Side-chain edits to an antibody Fv modelled against a gammaproteobacterial acylphosphatase

Acylphosphatase target: MSDRTVKVVVYGHVQGVGFRYFTMQQADQLGLKGHAINLADGSVEVLASGPRYAVTKLLEWLQQGPRTAQVERIVVDDVPMSLVTERGFRAG

Starting Fv: VH: QVQLQQSGAELARPGASVKLSCKATGYTFTSNEMQWVKQRPGQGMEWIGAINPNKGFTRYTQKFKGKATLTADKSSSTAFMQLRSLASEDSAVYYCAREVLLSGFNSIDYWGQGTTLTVSS VL: QAVVTQESALTTSPGETVTLTCRSSTGAVSSHASANWVQEKPDHLFTGLIGGTTNRAPGVPARFSGSLIGDKAALTITGAQTEDEAIYFCALISGRYTVFGGGTKLTVL

Predicted complex (target, then binder):
Amino acid sequence: MSDRTVKVVVYGHVQGVGFRYFTMQQADQLGLKGHAINLADGSVEVLASGPRYAVTKLLEWLQQGPRTAQVERIVVDDVPMSLVTERGFRAG
Amino acid sequence: QVQLQQSGAELARPGASVKLSCKATGYTFTSNEMQWVKQRPGQGMEWIGAINPNKGFTRYTQKFKGKATLTADKSSSTAFMQLRSLASEDSAVYYCAREVLLSGFNSIDYWGQGTTLTVSS
Amino acid sequence: QAVVTQESALTTSPGETVTLTCRSSTGAVSSHASANWVQEKPDHLFTGLIGGTTNRAPGVPARFSGSLIGDKAALTITGAQTEDEAIYFCALISGRYTVFGGGTKLTVL
């Protein structure tokens, strides 16, 4: 089993549109740990850790986001698993 | 198959403006950012900026703010770069290139053939 | 804004292994950016080789590999071939900016 841990910054019209909540729903269904939080510049930071295939599925979804959002670009960086302190996935 | 077809060579006078084009085929134009890059002999590559064609959001290197304006036309799947107040240092080959998520990583995968701009008095 | 530094030129021979490096002025590449490697062949023919620092693009020969060596991104050609003579650019994709290096001219003799 190969795990992957990523930090994703999601750019676009992604705050105030339920983006973090729907991301949490997707991550929970995929069994991923981490969080989604709003950043000061209007983007959303998503930290996600789990099986590589599950991370891949989340990344595919994040390129679209929920119907209420407009995702323009995501930037994906690999990060150490030690950055994930959550036992599940949190919005906020 | 993805192709980026750029407009033909341009000859311009100092002080003029020029608008270069990059027509995309073989993928959904609105799904990916289009990058613009300047190459002068011996100068390497300079990233000018990028446009997301879906809503027209742009990003620029500071040096090119005010010099370059990026636009896109969804109906023709064409990205444009206008360069204003042309000077000799604007003589270069200009490329468009696509950014995509490839296996979960940001990648620049396909490039146009380049447009040569010559600015001469 | 970051400055990306590459070797200006390297020479190798067919069958040899050669490694090109890519350094960022703002710190370790792994902490700040996704490194991309792009090959330019004569007549302005550009091919994306590596994205995400390690991921080979589809159709790129297996002799090309991307890695991290200390704070730098690296492109390794294992068993160089004469057609690998080209200019290789590193591009660092991070946040709201992309920055290209000056390119490494690889000669295969």

Binder residues carry the prefix H: (heavy chain) or L: (light chain), target residues carry none, and numbering is sequential along each chain. All structures were computed, and every change in binding reflects how a prediction rated the variant's interface, not a measurement.

The site centred on the target's strand residues from Gln70 to Asp78, together with Arg4, Tyr11 and a helical surface bearing Leu59 and Gln63. In the starting design, H:Glu33 and H:Glu99 formed salt bridges with Arg73, while H:Phe57 rested against Glu72. From CDR-H3, H:Leu101 contacted Gln63, Ile74 and Val76, and H:Asn106 hydrogen-bonded to the backbone of Ile74 and Val76. Each candidate was built on the current lead, initially this design, and compared with it.

The first candidate combined H:F57L with L:S30Y, and the predicted consequence for complex formation was a loss. H:Leu57 still lay against Glu72, though without the broad face of an aromatic ring. L:Tyr30 reached Pro80, whereas the serine had only grazed Asp78. The effects of the two edits could not be separated here, and neither was kept.

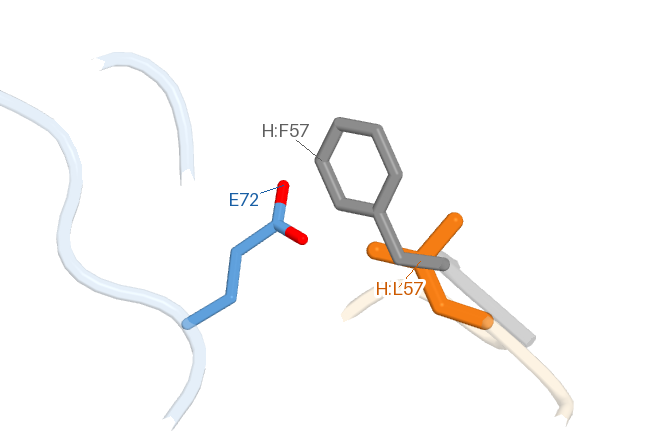
H:F57L beside Glu72, with the old side chain in gray, the new one in orange and target residues in blue. Dashes in these pictures mark polar contacts in a single prediction; a bond that most other predictions lack is treated as absent in the text.

The form carrying H:L101F and L:S30T was predicted to perform far worse than the current lead. H:Phe101 retained the leucine's contacts with Gln63, Ile74 and Val76 and added Leu59, while L:Thr30 had no persistent partner. A rigid ring may fit poorly between helix and strand even while touching more of the target. Both edits were dropped.

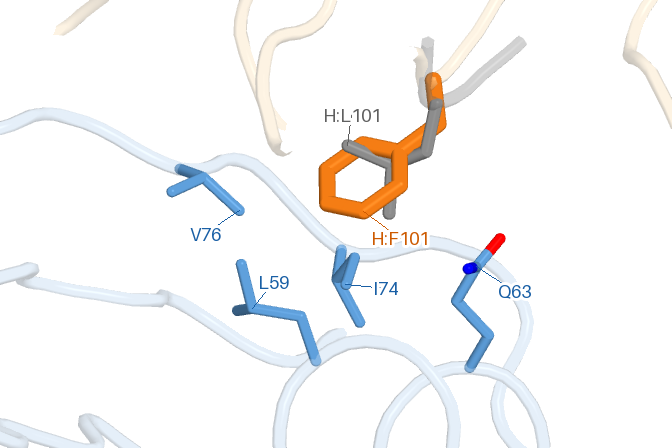
H:L101F with Leu59, Gln63, Ile74 and Val76.

With H:F29S and H:S31D, the variant was predicted to bind tighter than the current lead. H:Ser29, like the phenylalanine before it, made no lasting target contact, but H:Asp31 met Gln63, which the serine had not. Nearby, H:Lys55 gained hydrogen bonds to the backbone of Gln63 and Val71, and H:Phe57 reached Gln70, while H:Asn52 lost its bond to the Glu72 backbone. This suggested a resettling of the heavy-chain loops, attributable to neither edit alone. Both were carried forward.

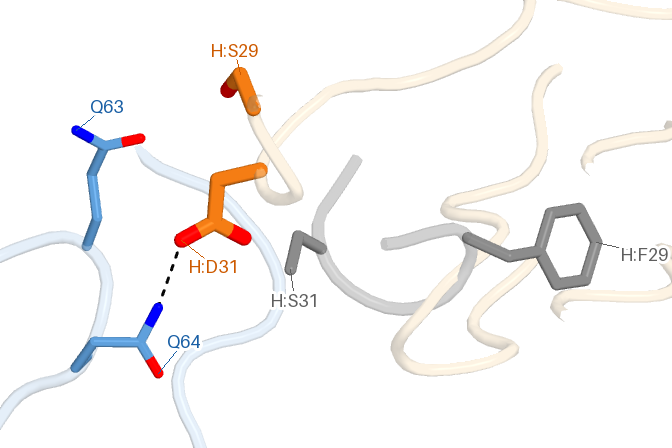
H:S31D and H:F29S, with Gln63 and Gln64.

The L:H32N and L:G95I variant was about the same as the current lead in predicted binding. L:Asn32 gave up the histidine's faint contact with Asp77. L:Ile95 preserved the glycine's backbone hydrogen bond to Arg73 and spread over Val9, Tyr11, Arg73, Ile74 and Val75. The strand surface evidently had room for a branched side chain, but the pair brought no net benefit and was set aside.

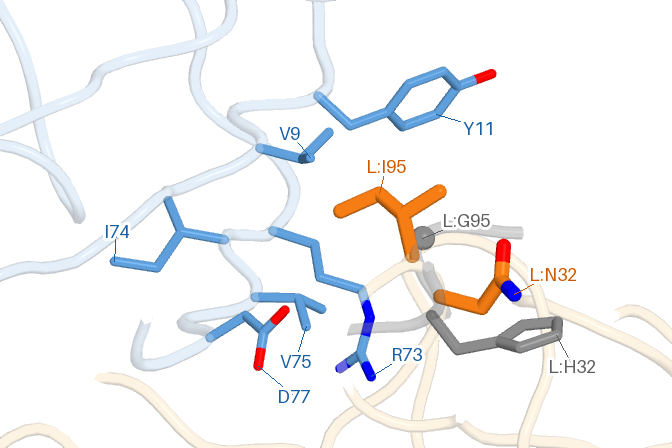
L:G95I and L:H32N, with Val9, Tyr11, Arg73, Ile74, Val75 and Asp77.

For H:G104L, the computed binding change was a loss. The glycine had hydrogen-bonded through its backbone to Arg4, whereas the leucine lacked that bond and leaned on Thr56 and Leu59. Glycine permits backbone angles that other residues resist, so the added bulk may have distorted the tip of CDR-H3. The glycine was retained.

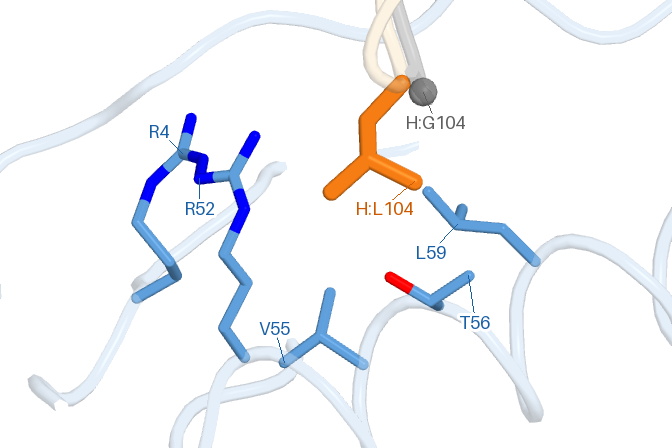
H:G104L with Arg4, Arg52, Val55, Thr56 and Leu59.

When H:F57L alone was compared with the current lead, the predicted advantage went to the lead. The phenylalanine had covered Gln70 and Glu72, and the leucine reached only Glu72. A flat ring probably lies better along the aliphatic stems of these polar side chains. This edit could thus account for the first candidate's loss, and it was not kept.

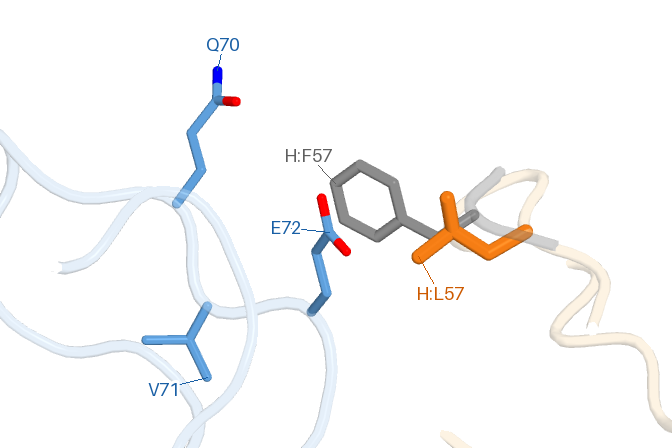
H:F57L with Gln70, Val71 and Glu72.

Together, H:G104D and H:N106L brought a large predicted loss in complex formation. The variant could not be placed on the target with confidence, so its contacts were unknown. Leucine cannot make the asparagine's side-chain hydrogen bonds to the Ile74 and Val76 backbone, and aspartate added bulk and charge where the glycine had bonded to Arg4. Either could have been responsible, and both were discarded.

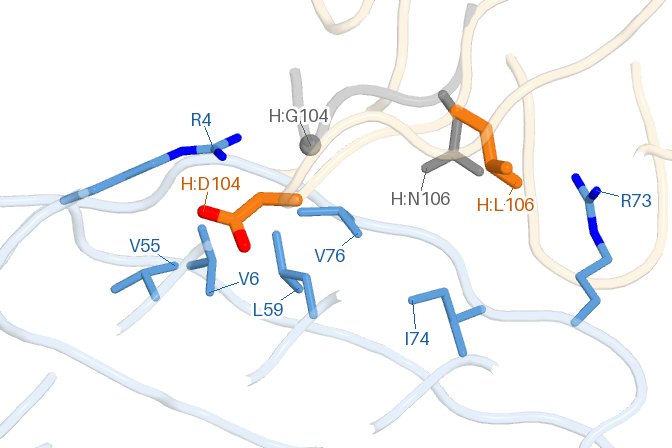
H:N106L and H:G104D laid onto the earlier design's pose, with Arg4, Val6, Val55, Leu59, Arg73, Ile74 and Val76.

The H:E99D form was predicted to perform on a par with the current lead. Although shorter by a methylene group, aspartate maintained the salt bridge to Arg73. The backbone hydrogen bonds from L:Ser94 and L:Gly95 to that arginine disappeared without evident cost, suggesting that the charge pairing mattered more than its exact geometry. The lead kept its glutamate.

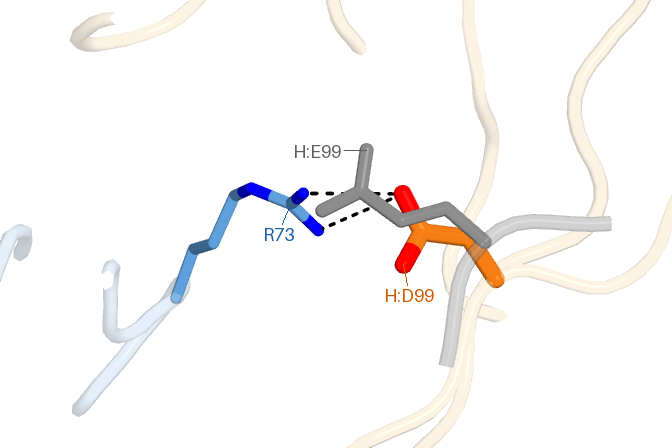
H:E99D with Arg73.

A variant pairing H:F57L with L:G95A was expected to bind more weakly than the current lead. H:Leu57 again touched Glu72 but not Gln70. L:Ala95 kept the backbone bond to Arg73 and added contact with Tyr11, and L:Thr53 gained a hydrogen bond to Asp77. These additions apparently did not offset the removal of the ring, already unfavorable by itself, and the lead was unchanged.

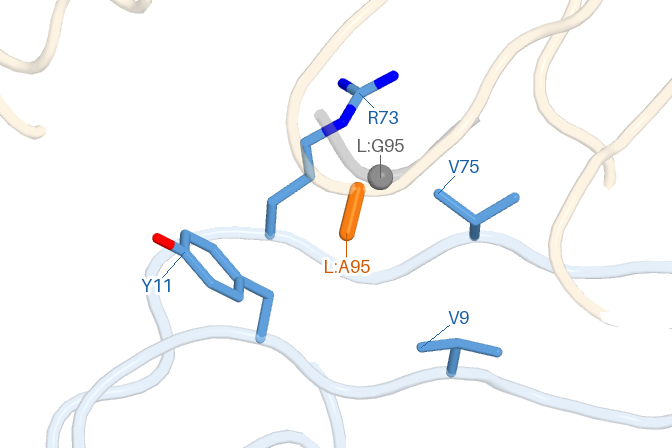
L:G95A with Val9, Tyr11, Arg73 and Val75.

The variant with H:D31S and H:F105P was no different from the current lead in modelled binding. The restored H:Ser31 only brushed Gln63. H:Pro105 skimmed Arg4, Val76 and Asp78, where the phenylalanine had rested on Arg4, and H:Gly104 lost its bond to Arg4. None of the lost contacts therefore seemed essential, which also pointed to bulk or backbone shape as the problem with H:G104L. Neither edit was adopted.

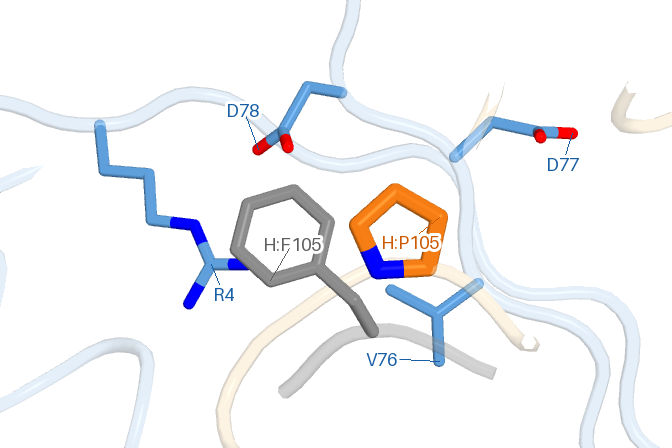
H:F105P with Arg4, Val76, Asp77 and Asp78.

For L:S34E, the binding prediction was essentially no change. The serine had scarcely reached Val76 and Asp77, while the glutamate pressed against both and brought its negative charge close to Asp77. Added contact and repulsion may have cancelled. H:Phe57 also slipped away from Gln70, so that contact alone was unlikely to explain the ring's value. The serine stayed.

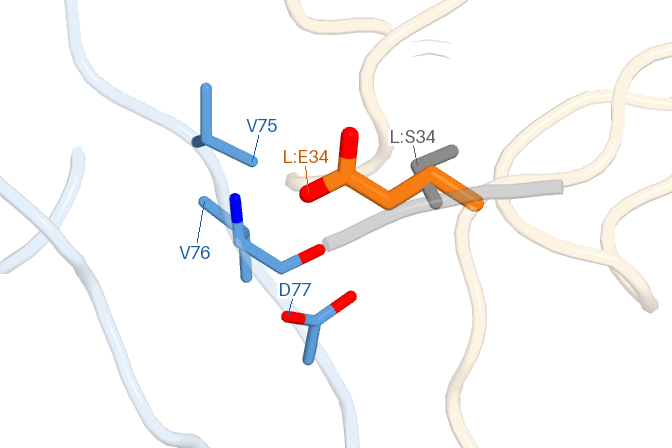
L:S34E with Val75, Val76 and Asp77.

Between H:E99L and the current lead, the prediction favored the lead by a wide margin. Leucine made only marginal contact with Arg73, and the salt bridge was gone. H:Leu101 also left Gln63 and Ile74, and H:Gly104 lost its bond to Arg4, although H:Leu102 found Leu59. Since aspartate had been tolerated, a carboxylate here appeared both to pair with Arg73 and to help seat CDR-H3. The edit was rejected.

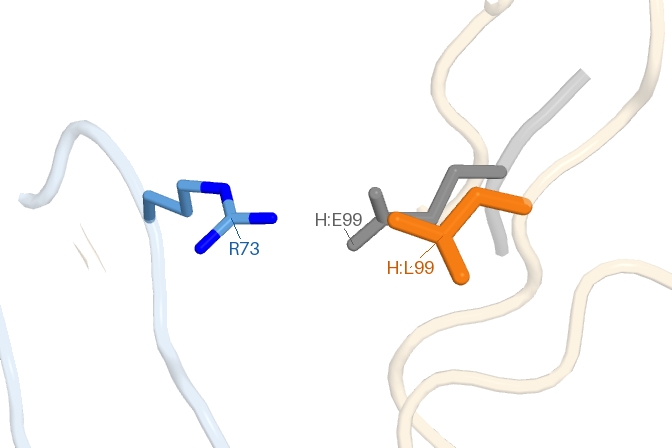
H:E99L with Arg73.

The predicted effect of L:I93L on complex formation was a gain. Both isomers made only glancing contact with Arg73 and Val75, and the backbone bond from L:Gly95 to Arg73 was lost, so the contacts did not explain the result. Moving the side-chain branch away from the backbone may have eased the conformation of CDR-L3. This candidate became the current lead.

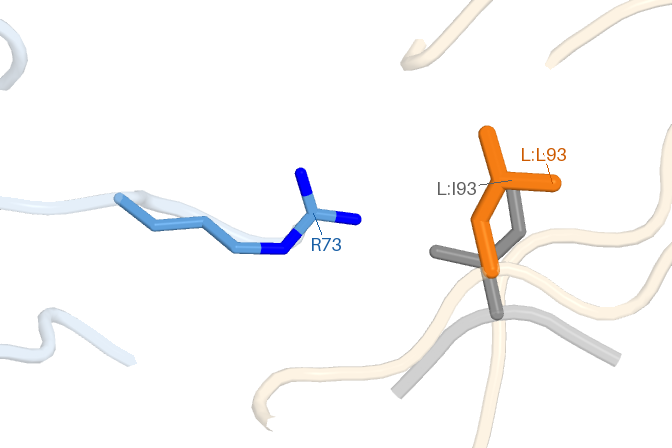
L:I93L with Arg73.

Against the target, the H:N106Y form was modelled as performing far worse than the current lead. Tyrosine lay against Ile74 but lost the asparagine's hydrogen bonds to the Ile74 and Val76 backbone. H:Asp31 also parted from Gln63, and H:Leu101 from Ile74. A small amide can both donate to and accept from an exposed strand edge, a role that neither tyrosine nor the earlier leucine seemed able to fill. The asparagine was kept.

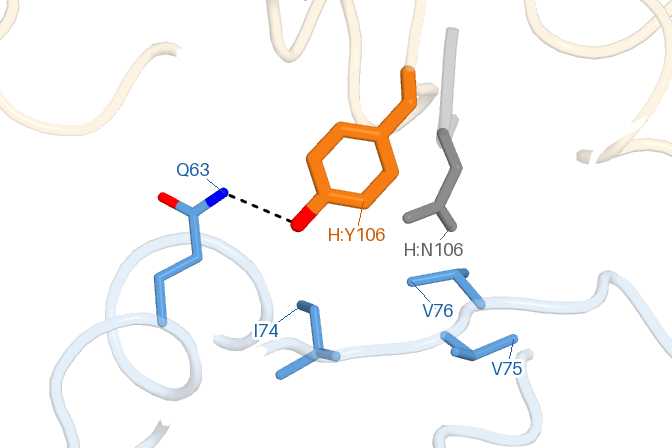
H:N106Y with Gln63, Ile74, Val75 and Val76.

With H:F57Y and H:L101A, the variant was predicted to bind more weakly than the current lead. H:Tyr57 contacted Glu72 as the phenylalanine had. H:Ala101 hardly reached Gln63 and lost the leucine's contact with Ile74, while H:Phe105 came away from Arg4. The vacated space at H:101 was the likelier cause, although the added hydroxyl was not tested separately. Neither edit was retained.

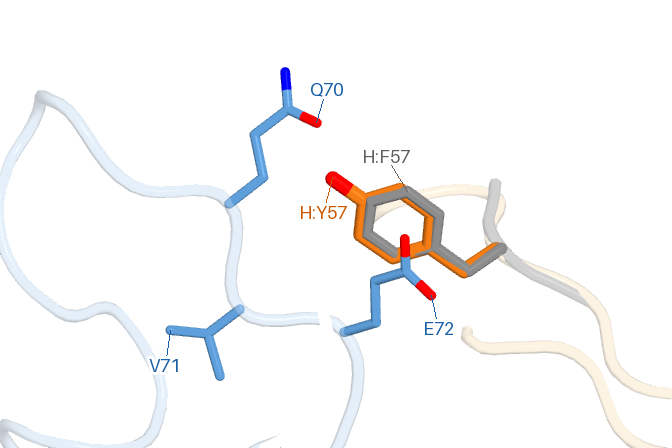
H:F57Y with Gln70, Val71 and Glu72.

The L:S30T variant matched the current lead in expected binding and was not adopted. Serine and threonine alike only grazed Asp77, consistent with a position at the rim of the interface. Although obtained on a later lead, this result implicated H:L101F in the large loss seen when those edits were paired.

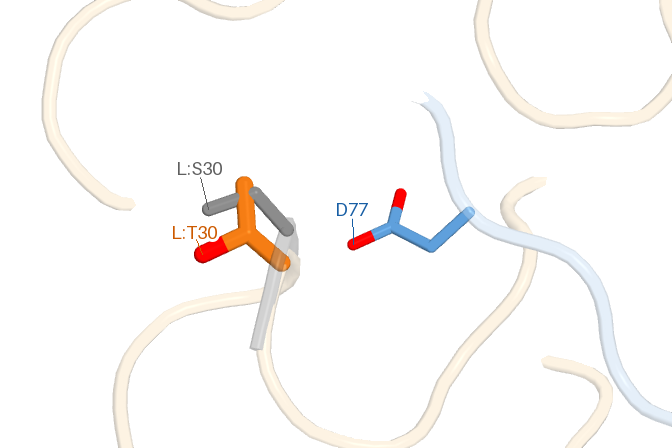
L:S30T with Asp77.

For H:R59I with L:S30V, the computed change in binding was a loss. H:Arg59 had lain against Arg73 despite their like charges, and H:Ile59 made no stable target contact. L:Val30 lost the serine's faint contact with Asp77. L:Leu93 settled onto Arg73 and L:Arg96 onto Tyr11, but L:Ser94 lost its backbone bond to Arg73. Arginines can stack when nearby carboxylates balance them, so H:Arg59 may have been useful, although its edit was not isolated. The lead stood.

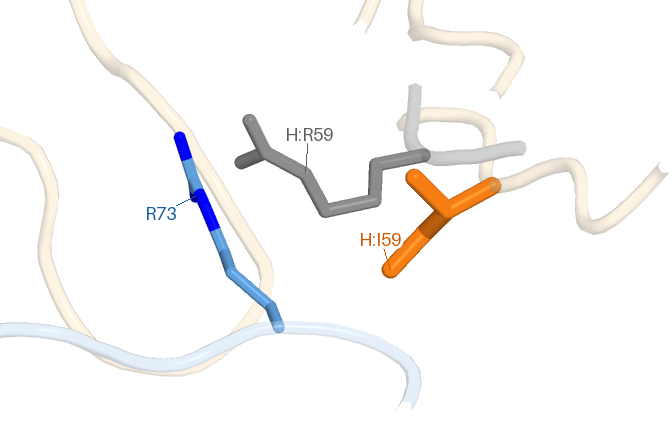
H:R59I with Arg73.

When H:S103N and H:F105L were set against the current lead, the predicted advantage went to the variant. H:Asn103 formed a backbone hydrogen bond to Arg4, which the serine had only brushed, while H:Gly104 lost its own. H:Leu105 lay on Val76 and Asp77, whereas the phenylalanine had rested on Arg4, and H:Asp31 left Gln63. The loop tip may have fitted the strand better in this arrangement, though the individual contributions were unresolved. Both edits were kept.

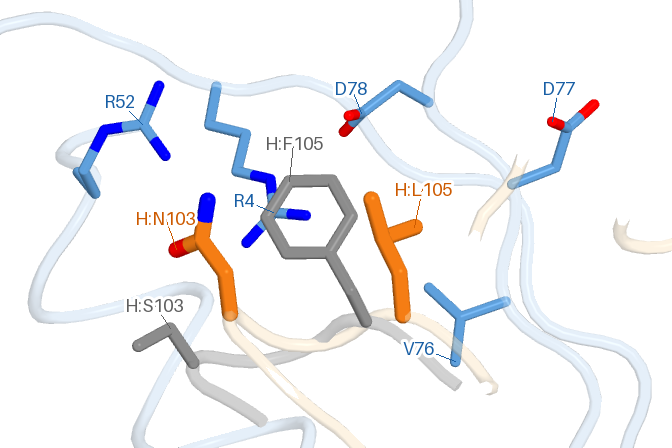
H:F105L and H:S103N, with Arg4, Arg52, Val76, Asp77 and Asp78.

That candidate was the best design overall, carrying H:F29S, H:S31D, H:S103N, H:F105L and L:I93L. Its interface was modelled with confidence, and its predicted binding was far better than that of the starting design.

Final Fv: VH: QVQLQQSGAELARPGASVKLSCKATGYTSTDNEMQWVKQRPGQGMEWIGAINPNKGFTRYTQKFKGKATLTADKSSSTAFMQLRSLASEDSAVYYCAREVLLNGLNSIDYWGQGTTLTVSS VL: QAVVTQESALTTSPGETVTLTCRSSTGAVSSHASANWVQEKPDHLFTGLIGGTTNRAPGVPARFSGSLIGDKAALTITGAQTEDEAIYFCALLSGRYTVFGGGTKLTVL

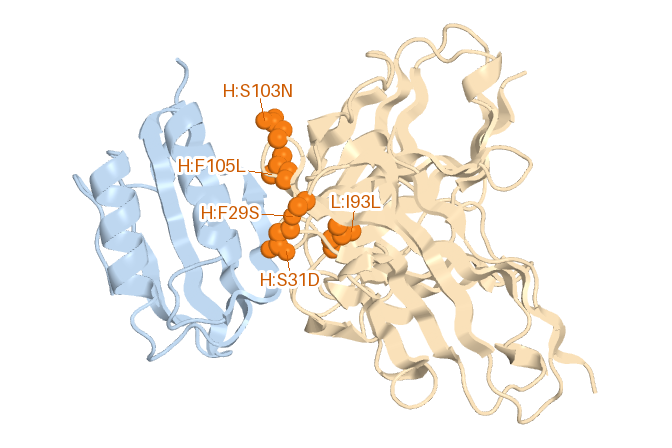
The whole final complex, with the target in pale blue, the binder in pale orange and side chains that differ from the start as orange spheres.

Overall, the predictions favored a binder that surrounds Arg73 and pairs with the backbone of its strand. This meant an acidic side chain at H:99, either glutamate or aspartate, alongside H:Glu33 and probably H:Arg59, and the small amide of H:Asn106 against Ile74 and Val76. Around these anchors, they favored phenylalanine over leucine at H:57 beside Glu72, a medium-sized aliphatic residue at H:101 against Gln63 and Ile74, glycine at H:104 and leucine at L:93. H:Ser29 with H:Asp31, and H:Asn103 with H:Leu105, were favored as pairs, the first accompanied by bonds from H:Lys55 to the target backbone. The predictions argued against removing the charge at H:99, placing bulk at H:104 or H:106, and probably against either enlarging or truncating H:Leu101. Extra contact from the light chain brought no evident benefit, and touching more of the target was not in itself a sign of better predicted binding.